# Mutating a minibinder against S-adenosylmethionine decarboxylase proenzyme

The target is S-adenosylmethionine decarboxylase proenzyme from the Parcubacteria group.

Target sequence: MHSKRFHNIFDFENRSASIGDREAMRNLVQKIADAVDMKILEGPIIAEGVQSNPGLSALAIIDFSHISIHTFTKYNEALVDVFSCKQYDRGRVLNVVKEALSTPETKIRQQEVWWG

Starting binder sequence: QHYDTMTAELDGEGKLIKGTRAAQLAFEMDAVLREPRPDPRVVASLLRAMRAEELHVMADSFEDQYLRQ

Folding the sequences together gives this model.
């Protein structure tokens, strides 16, 4: 096994609407990068969803892989993906994303994916 | 096929509601490491259990992928 990959996915149901513009999205990407102690090398590239799938998406390259965030306004959902070849503190990431995306009604599904 | 090492359902505050054994171990380790003086024997025991569970999940995923062909 050449290197272990660390990949956590957070799926938010009934999310907060507080991440509602490009600047808020950029700030969230930066907070996640800080939580994993990695620098953003490129981006984030931020895009608005099409009319049939409204929301904001961000994708950033960090110095050991990437961060992506997708918010959806139709069903108040969000997806956060943090992939790295360097180990990071999953709990710090969870703290950052739950602060930005949670309300009392929020449910979070977390998955950690390991690649061989 | 999935290569999941853990899955968890959390409330909005991030508290574990239910999850796989890998998730239970990860959240237990999080709690232990936040103690002022974590017992190193407990930490080592959790690390061994977490690594064993990762290996088990990897083996099951490979076997499942092979058998689905």

Nothing here has been measured: every structure and outcome is a computed prediction.

## Round 1

The starting binder, our first baseline, receives Tyr3 to Phe, Gly12 to Glu and Gly14 to Ala. Tyr3 pairs its backbone with the target's Trp114, Gly12 hydrogen-bonds to Ser102 and Thr106, and Gly14 grazes Leu94 and Lys98. Are these mutations predicted to mature affinity?

No, they are expected to erode it. The variant cannot be placed reliably on the target. The loop may need glycine's flexibility, though no single mutation can be blamed.

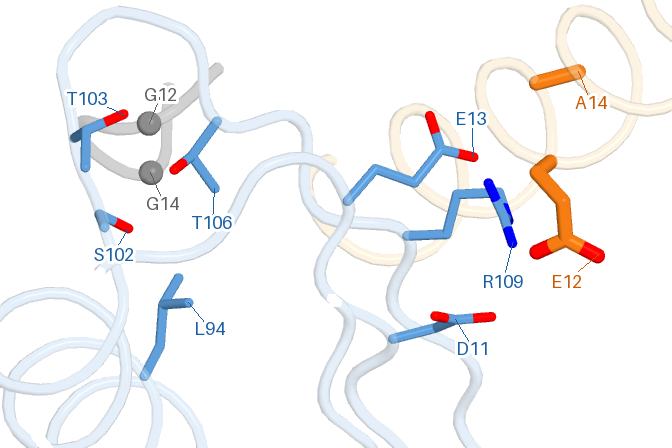
Gly12 to Glu and Gly14 to Ala overlaid on the baseline pose, with old side chains gray, new ones orange and target residues, including Leu94, Ser102 and Thr106, blue. Each close-up shows one of several predicted models, with close polar atoms joined by dashes; the description keeps to bonds found in a majority of the models.

## Round 2

The mutations are Glu9 to Phe, Leu10 to His and Gly12 to Arg. Glu9 brushes the target's Ile108, Leu10 pairs with that residue's backbone and rests against it and Leu94, and Gly12 bonds to Ser102 and Thr106. Is this variant predicted to bind worse than the baseline?

Yes, it is, and no dependable complex emerges. One possible cause is that polar histidine suits a greasy patch less well than leucine.

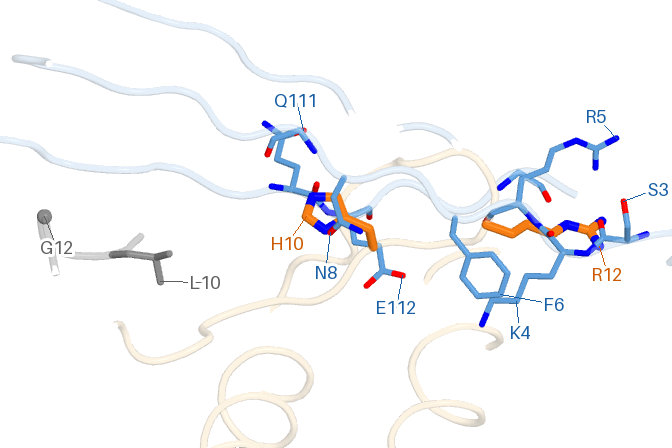
Gly12 to Arg and Leu10 to His overlaid on the baseline pose, with target residues including Phe6, Gln111 and Glu112.

## Round 3

Glu9 goes to Gln, Phe27 to Tyr and Asp30 to Asn. Glu9 skims the target's Ile108, Phe27 leans on Arg90 and Leu94, and Asp30 forms a salt bridge with Arg90. Is the modelled interaction likely to be reinforced?

No, it is likely undermined, and the binder's position becomes uncertain. Neutral asparagine cannot make a salt bridge, which may contribute.

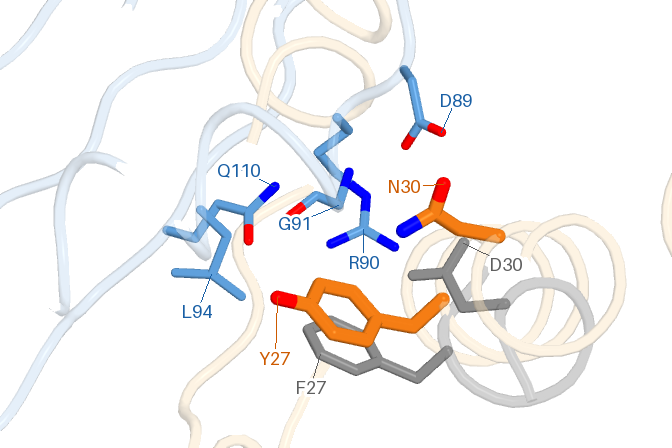
Phe27 to Tyr and Asp30 to Asn overlaid on the baseline pose, with the target's Asp89, Arg90 and Leu94.

## Round 4

Met6, in the binder's first strand, pairs its backbone with the target's Glu112 and lies against Arg90, Gln110 and Glu112. In which direction does Met6 to Gln push predicted binding?

Downward, with no trustworthy pose. Glutamine has a similar length, so the loss suggests that a flexible polar chain covers this surface less well than a hydrophobic one.

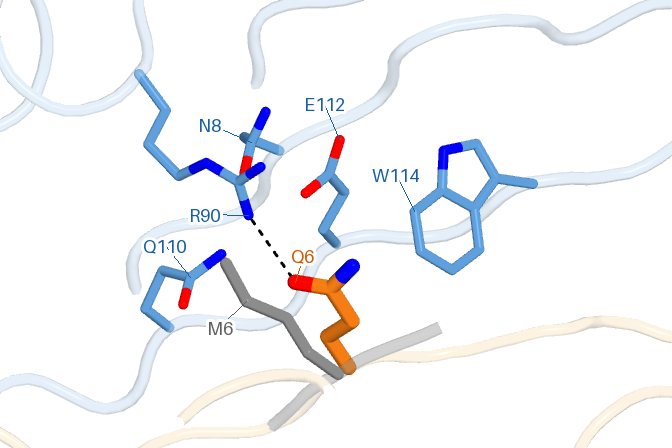
Met6 to Gln, with the target's Arg90, Gln110, Glu112 and Trp114.

## Round 5

Met6 to Glu comes with Ala8 to Gly and Glu9 to Asp. The backbones of Met6 and Ala8 pair with the target's Glu112 and Gln110, while Glu9 lightly touches Ile108. How does this set rate for predicted binding?

Harmful, most likely, and the fit is unresolved. Glutamate could repel the target's Glu112, and glycine and aspartate are both poor strand formers.

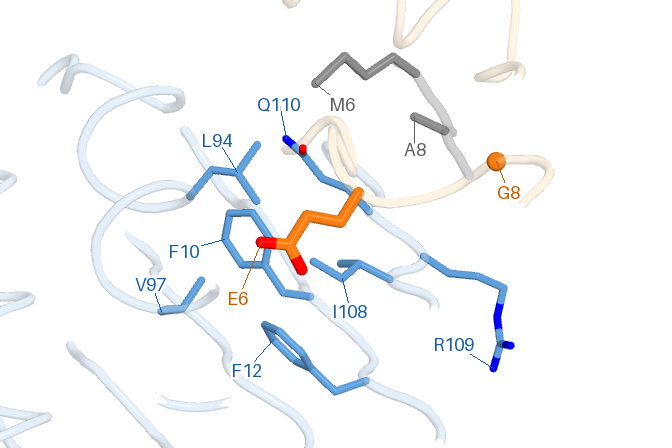
Met6 to Glu and Ala8 to Gly overlaid on the baseline pose, with target residues including Leu94, Ile108 and Gln110.

## Round 6

The binder's Asp11, in the same strand, only brushes the target's Thr106 and Ile108. Would Asp11 to Ser count as affinity-maturing in the prediction?

No, computed affinity erodes, and the binder finds no convincing placement. Such faint contacts do not explain the loss.

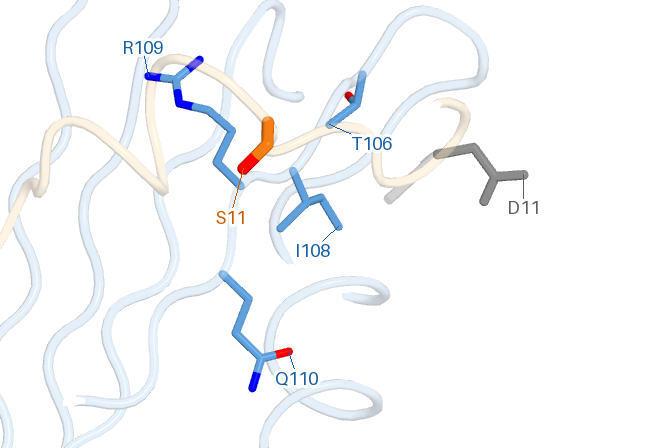
Asp11 to Ser overlaid on the baseline pose, with the target's Thr106, Ile108, Arg109 and Gln110.

## Round 7

The binder's Gly14 sits in a loop, just within reach of the target's Leu94 and Lys98. Is the Gly14 to Leu variant expected to bind worse than the baseline?

Yes, it is, and its pose is unreliable. The loop may lack room for a side chain or need a bend that favors glycine, either of which would also fit the alanine variant in round 1.

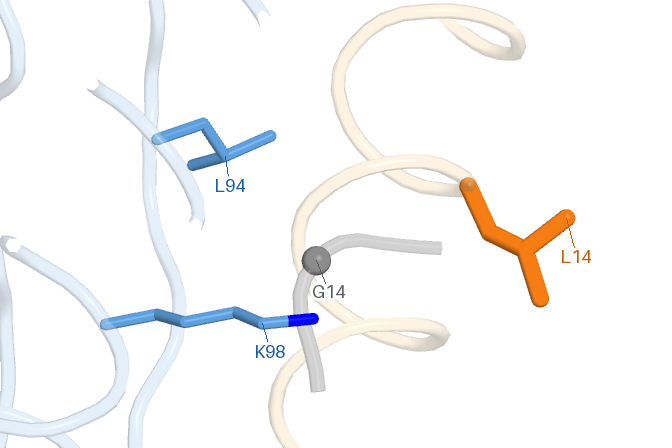
Gly14 to Leu overlaid on the baseline pose, with the target's Leu94 and Lys98.

## Round 8

The binder's Ala8 makes a backbone hydrogen bond with the target's Gln110. Is Ala8 to Thr likely to reinforce the predicted interaction?

No, it likely undermines it, leaving the complex ill defined. Threonine usually suits strands, so its branched, polar side chain may simply fit this spot badly.

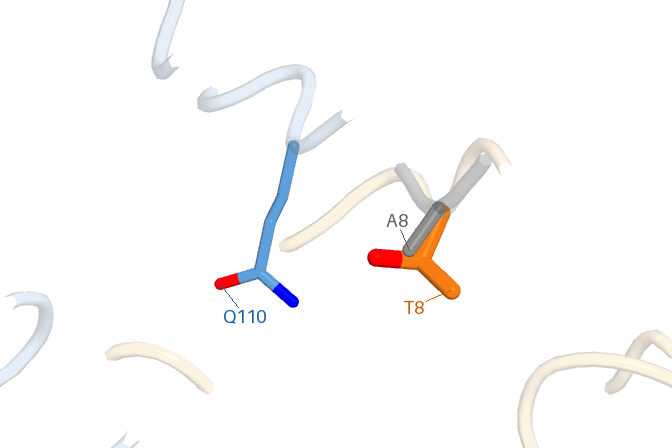
Ala8 to Thr, with the target's Gln110.

## Round 9

The binder's Met6 rests against the target's Arg90, Gln110 and Glu112 and pairs with the Glu112 backbone. Which way does Met6 to Tyr push computed binding?

Upward, by a large margin, and this variant becomes the baseline. Tyr6 keeps the backbone pairing, hydrogen-bonds to Gln110 and Glu112, and lies against both as well as Trp114. The backbone bond to Trp114 passes from the binder's Tyr3 to Asp4, while Gln1 and Tyr3 settle against the target's Trp115.

Tyrosine probably succeeds by combining a broad, rigid ring with a polar tip. Glutamine could offer hydrogen bonds, but no comparable packing surface.

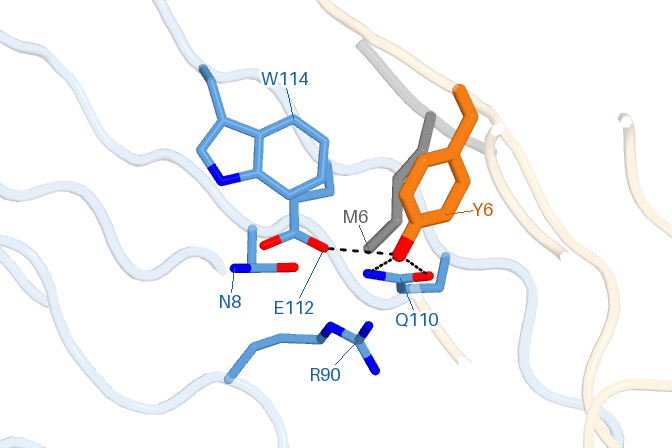
Met6 to Tyr, with the target's Arg90, Gln110, Glu112 and Trp114.

## Round 10

The Tyr6 baseline receives Tyr3 to Arg, Arg34 to Gln and Arg68 to Phe. Tyr3 lies on the target's Val113 and Trp115, Arg34 grazes Gly91, Arg92 and Asn95, and Arg68 hydrogen-bonds to Gln87. How do these mutations rate for predicted binding?

Very harmful, most likely, and no clear binding mode remains. Losing the aromatic cover on Trp115 or the bond to Gln87 could each matter.

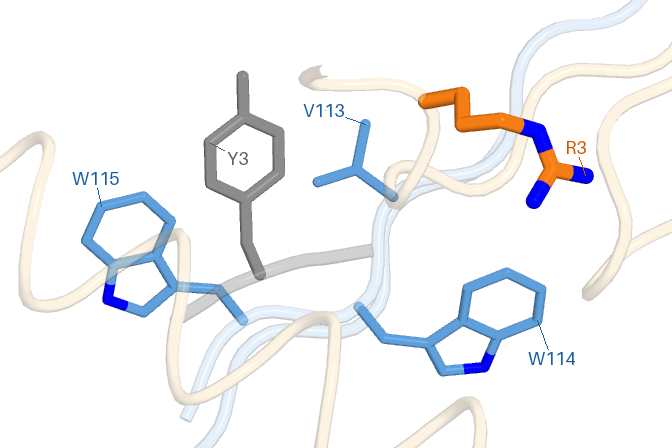
Tyr3 to Arg overlaid on the baseline pose, with the target's Val113, Trp114 and Trp115.

## Round 11

Leu10 goes to Tyr, Asp30 to Tyr and Val57 to Ser. Leu10 pairs with the target's Ile108 and contacts Leu94, Ile108 and Gln110. Asp30 now rests on Arg90, near the like-charged Asp89, and Val57 sits against Trp114 and Trp115. Is this set expected to mature affinity?

No, predicted affinity erodes sharply, and the variant cannot be positioned with confidence. The tyrosines may crowd the interface, while serine gives up hydrophobic contact with the tryptophans.

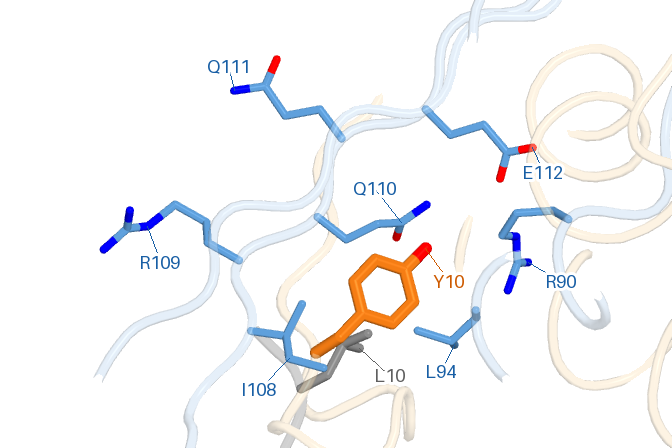
Leu10 to Tyr overlaid on the baseline pose, with target residues including Leu94, Ile108 and Gln110.

## Round 12

The mutations are Gln1 to Gly, Thr5 to Ser and Asp30 to Glu. Gln1 lies against the target's Trp115, and Thr5 touches Val113 and bonds to the Glu112 backbone. Asp30, in the binder's first helix, rests on Arg90 close to Asp89. Is the variant predicted to bind worse than the baseline?

No, it is better, and all three mutations are carried forward. Glu30 forms a salt bridge with Arg90, though it also approaches the like-charged Glu112. Ser5 keeps the Val113 contact but not the hydrogen bond, and Gly1 only skims Trp115. Tyr6 stops packing against Gln110, and Leu10 against Leu94.

Glutamate's longer reach toward Arg90 is a plausible source of the gain, but the mutation is never tested alone.

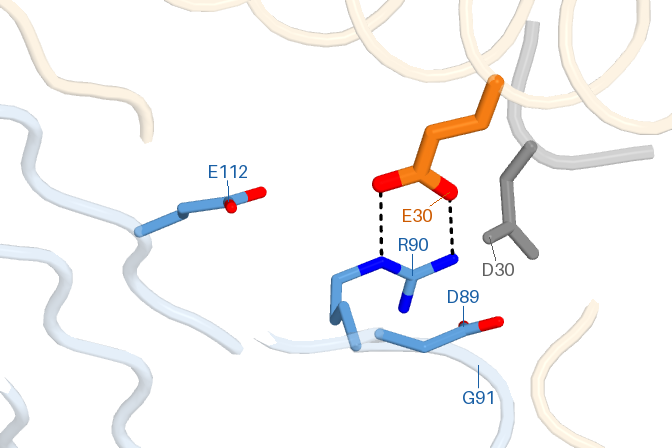
Asp30 to Glu, with the target's Asp89, Arg90 and Glu112.

## Round 13

This baseline receives Tyr6 to His, Gly12 to His and Asp64 to Tyr. Tyr6 bonds to the target's Gln110 and Glu112 and contacts Trp114, Gly12 bonds to Ser102 and Thr106, and Asp64 has a salt bridge with Lys4. Is the modelled interaction likely to be reinforced?

No, it is likely badly undermined, and the pose is in doubt. Histidine may fall short of tyrosine's reach, but the variant also sacrifices a loop glycine and a charge pair.

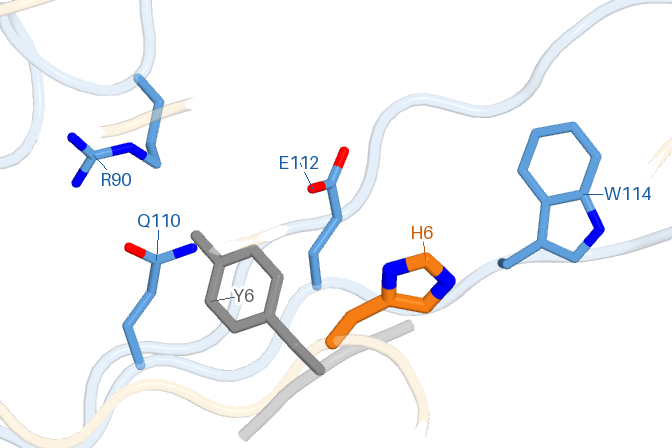
Tyr6 to His, with the target's Arg90, Gln110, Glu112 and Trp114.

## Round 14

His2 goes to Asn, Tyr6 to Phe and Glu13 to Gln. His2 pairs its backbone with the target's Gly116, and Tyr6 hydrogen-bonds to Gln110 and Glu112. Glu13 holds Lys98 through both a backbone bond and a salt bridge. In which direction does predicted binding move?

Downward. All three positions keep their backbone bonds, and Phe6 lies against Gln110, Glu112 and Trp114. However, the hydroxyl's hydrogen bonds and the Lys98 salt bridge are gone, and either loss could explain the decline.

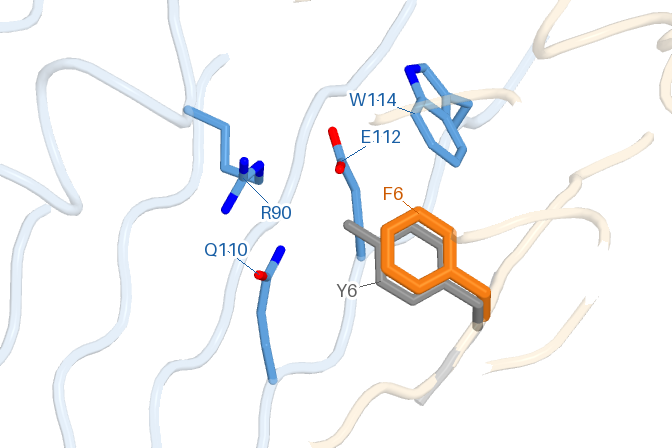
Tyr6 to Phe, with the target's Arg90, Gln110, Glu112 and Trp114.

## Round 15

Asp4 to Glu comes with Leu10 to Ile and Lys18 to Tyr. Asp4 pairs with the backbone of the target's Trp114, Leu10 pairs with and rests on Ile108, and Lys18 has no lasting target contact. How does this set rate for computed binding?

Harmful, most likely. The strand pairing survives, Ile10 adds contact with Leu94 and Gln110, the binder's Val57 reaches Gly116, and Tyr18 stays clear of the interface. The binder's Glu13 loses its backbone bond to Lys98, so a shift in the loop may outweigh the extra packing.

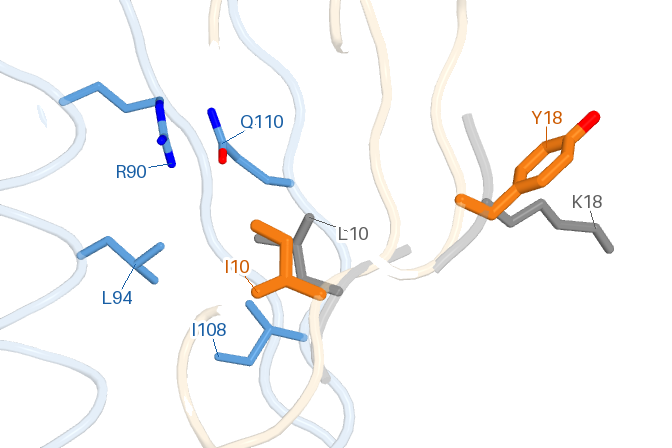
Leu10 to Ile and Lys18 to Tyr, with the target's Arg90, Leu94, Ile108 and Gln110.

## Round 16

Leu10 goes to Asp, Ala26 to Thr and Asp64 to His. Leu10 sits against the target's Ile108, Ala26 grazes Trp114, and Asp64 is salt-bridged to Lys4. Would the prediction class these as affinity-maturing?

No, expected affinity falls steeply, and no credible complex forms. A charge beside hydrophobic Ile108 is probably costly, as may be removing the partner of Lys4.

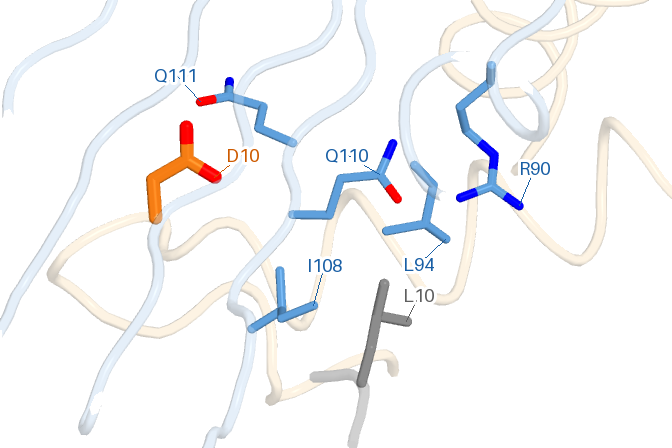
Leu10 to Asp overlaid on the baseline pose, with target residues including Leu94, Ile108 and Gln110.

## Round 17

The binder's Asp4 meets the target through a backbone bond with Trp114. Is the Asp4 to Trp variant predicted to bind worse than the baseline?

Yes, it is. Trp4 keeps that bond and lies against Glu112 and Trp114, while the binder's Tyr6 regains packing with Gln110, and Leu10 with Leu94 and Gln110. But the binder's Tyr6 and Met58 lose Trp114, and Tyr3 loses Val113. The bulky ring seems to displace better contacts than it supplies.

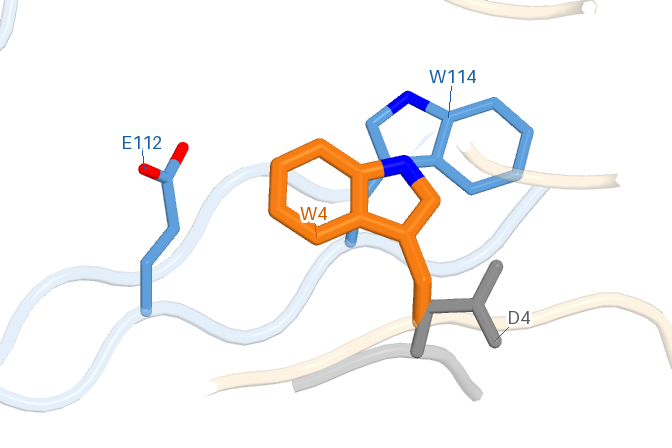
Asp4 to Trp, with the target's Glu112 and Trp114.

## Round 18

The mutations are His2 to Glu, Tyr6 to Asn and Leu10 to Ala. His2 pairs with the target's Gly116, Tyr6 engages Gln110, Glu112 and Trp114, and Leu10 covers Ile108. Is the computed interaction likely to be reinforced?

No, it is likely severely undermined, and the binder's placement is uncertain. Shrinking both Tyr6 and Leu10 probably strips away much of the packing that supports the strand.

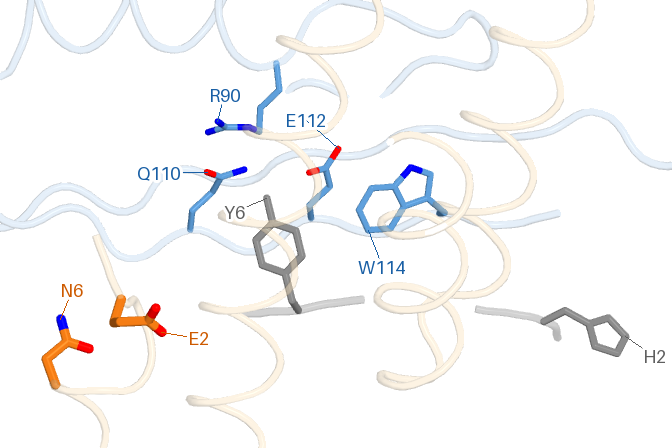
Tyr6 to Asn and His2 to Glu, with the target's Arg90, Gln110, Glu112 and Trp114.

## Round 19

Tyr6 goes to Phe, Glu13 to Gln and Gln65 to Glu. Tyr6 hydrogen-bonds to the target's Gln110 and Glu112, Glu13 is salt-bridged to Lys98, and Gln65 brushes Gln87. Which way does predicted binding go?

Steeply downward. Phe6 contacts Arg90, Gln110, Glu112 and Trp114, Glu65 bonds to Gln87, and the binder's Glu9 reaches Lys107. As in round 14, the hydroxyl's bonds and the Lys98 salt bridge disappear, and here the binder's His2 also lets go of Gly116. The added contacts apparently cannot compensate.

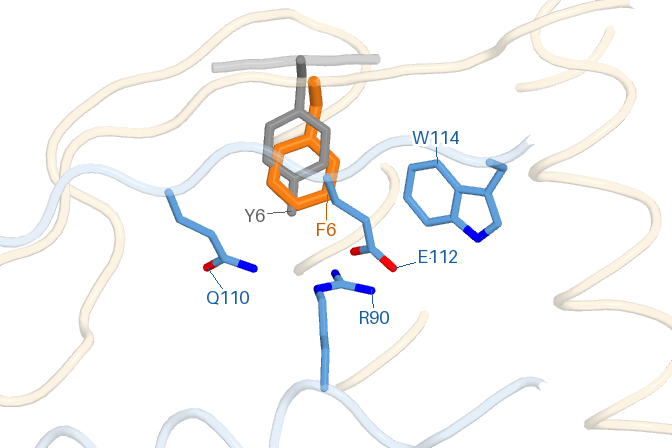
Tyr6 to Phe, with the target's Arg90, Gln110, Glu112 and Trp114.

## What does this target want from a binder?

The best design comes from round 12 and carries Gln1 to Gly, Thr5 to Ser, Met6 to Tyr and Asp30 to Glu. It is predicted to bind far better than the starting binder, with a confidently modelled interface.

Final binder sequence: GHYDSYTAELDGEGKLIKGTRAAQLAFEMEAVLREPRPDPRVVASLLRAMRAEELHVMADSFEDQYLRQ

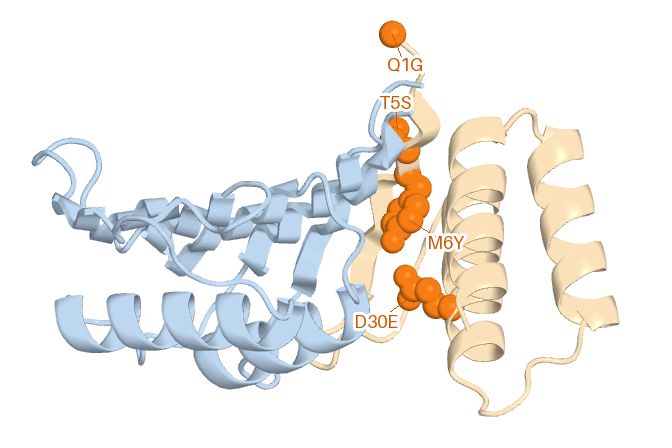
The whole final complex, with the target pale blue, the binder pale orange and side chains that differ from the start as orange spheres.

The predictions favor a binder strand that pairs with the target's backbone, with positions 2, 4, 6, 8, 10 and 12 meeting Gly116, Trp114, Glu112, Gln110, Ile108 and Thr106. The clearest preference is for tyrosine at position 6, where it both packs and hydrogen-bonds. Alanine at 8, aspartate at 11 and glycine at 14 each beat the replacement tried alone. Leucine at 10 and glycine at 12 also look worth keeping, although they are only changed alongside other residues.

Around that strand, the favored design covers the target's Trp114 and Trp115 with Tyr3, Val57, Met58 and Phe62, and sets Phe27 against Arg90. Its acidic Glu13, Glu30 and Asp64 meet the target's Lys98, Arg90 and Lys4, and its Arg68 bonds to Gln87. These roles rest on modelled contacts and combined mutations, so they are less certain.

The predictions argue against flexible polar residues at binder position 6, tryptophan at 4, side chains in place of the loop glycines, and removing the acidic partners of the target's positive charges. They also discourage adding contacts at the expense of those already holding the strand and loop in place.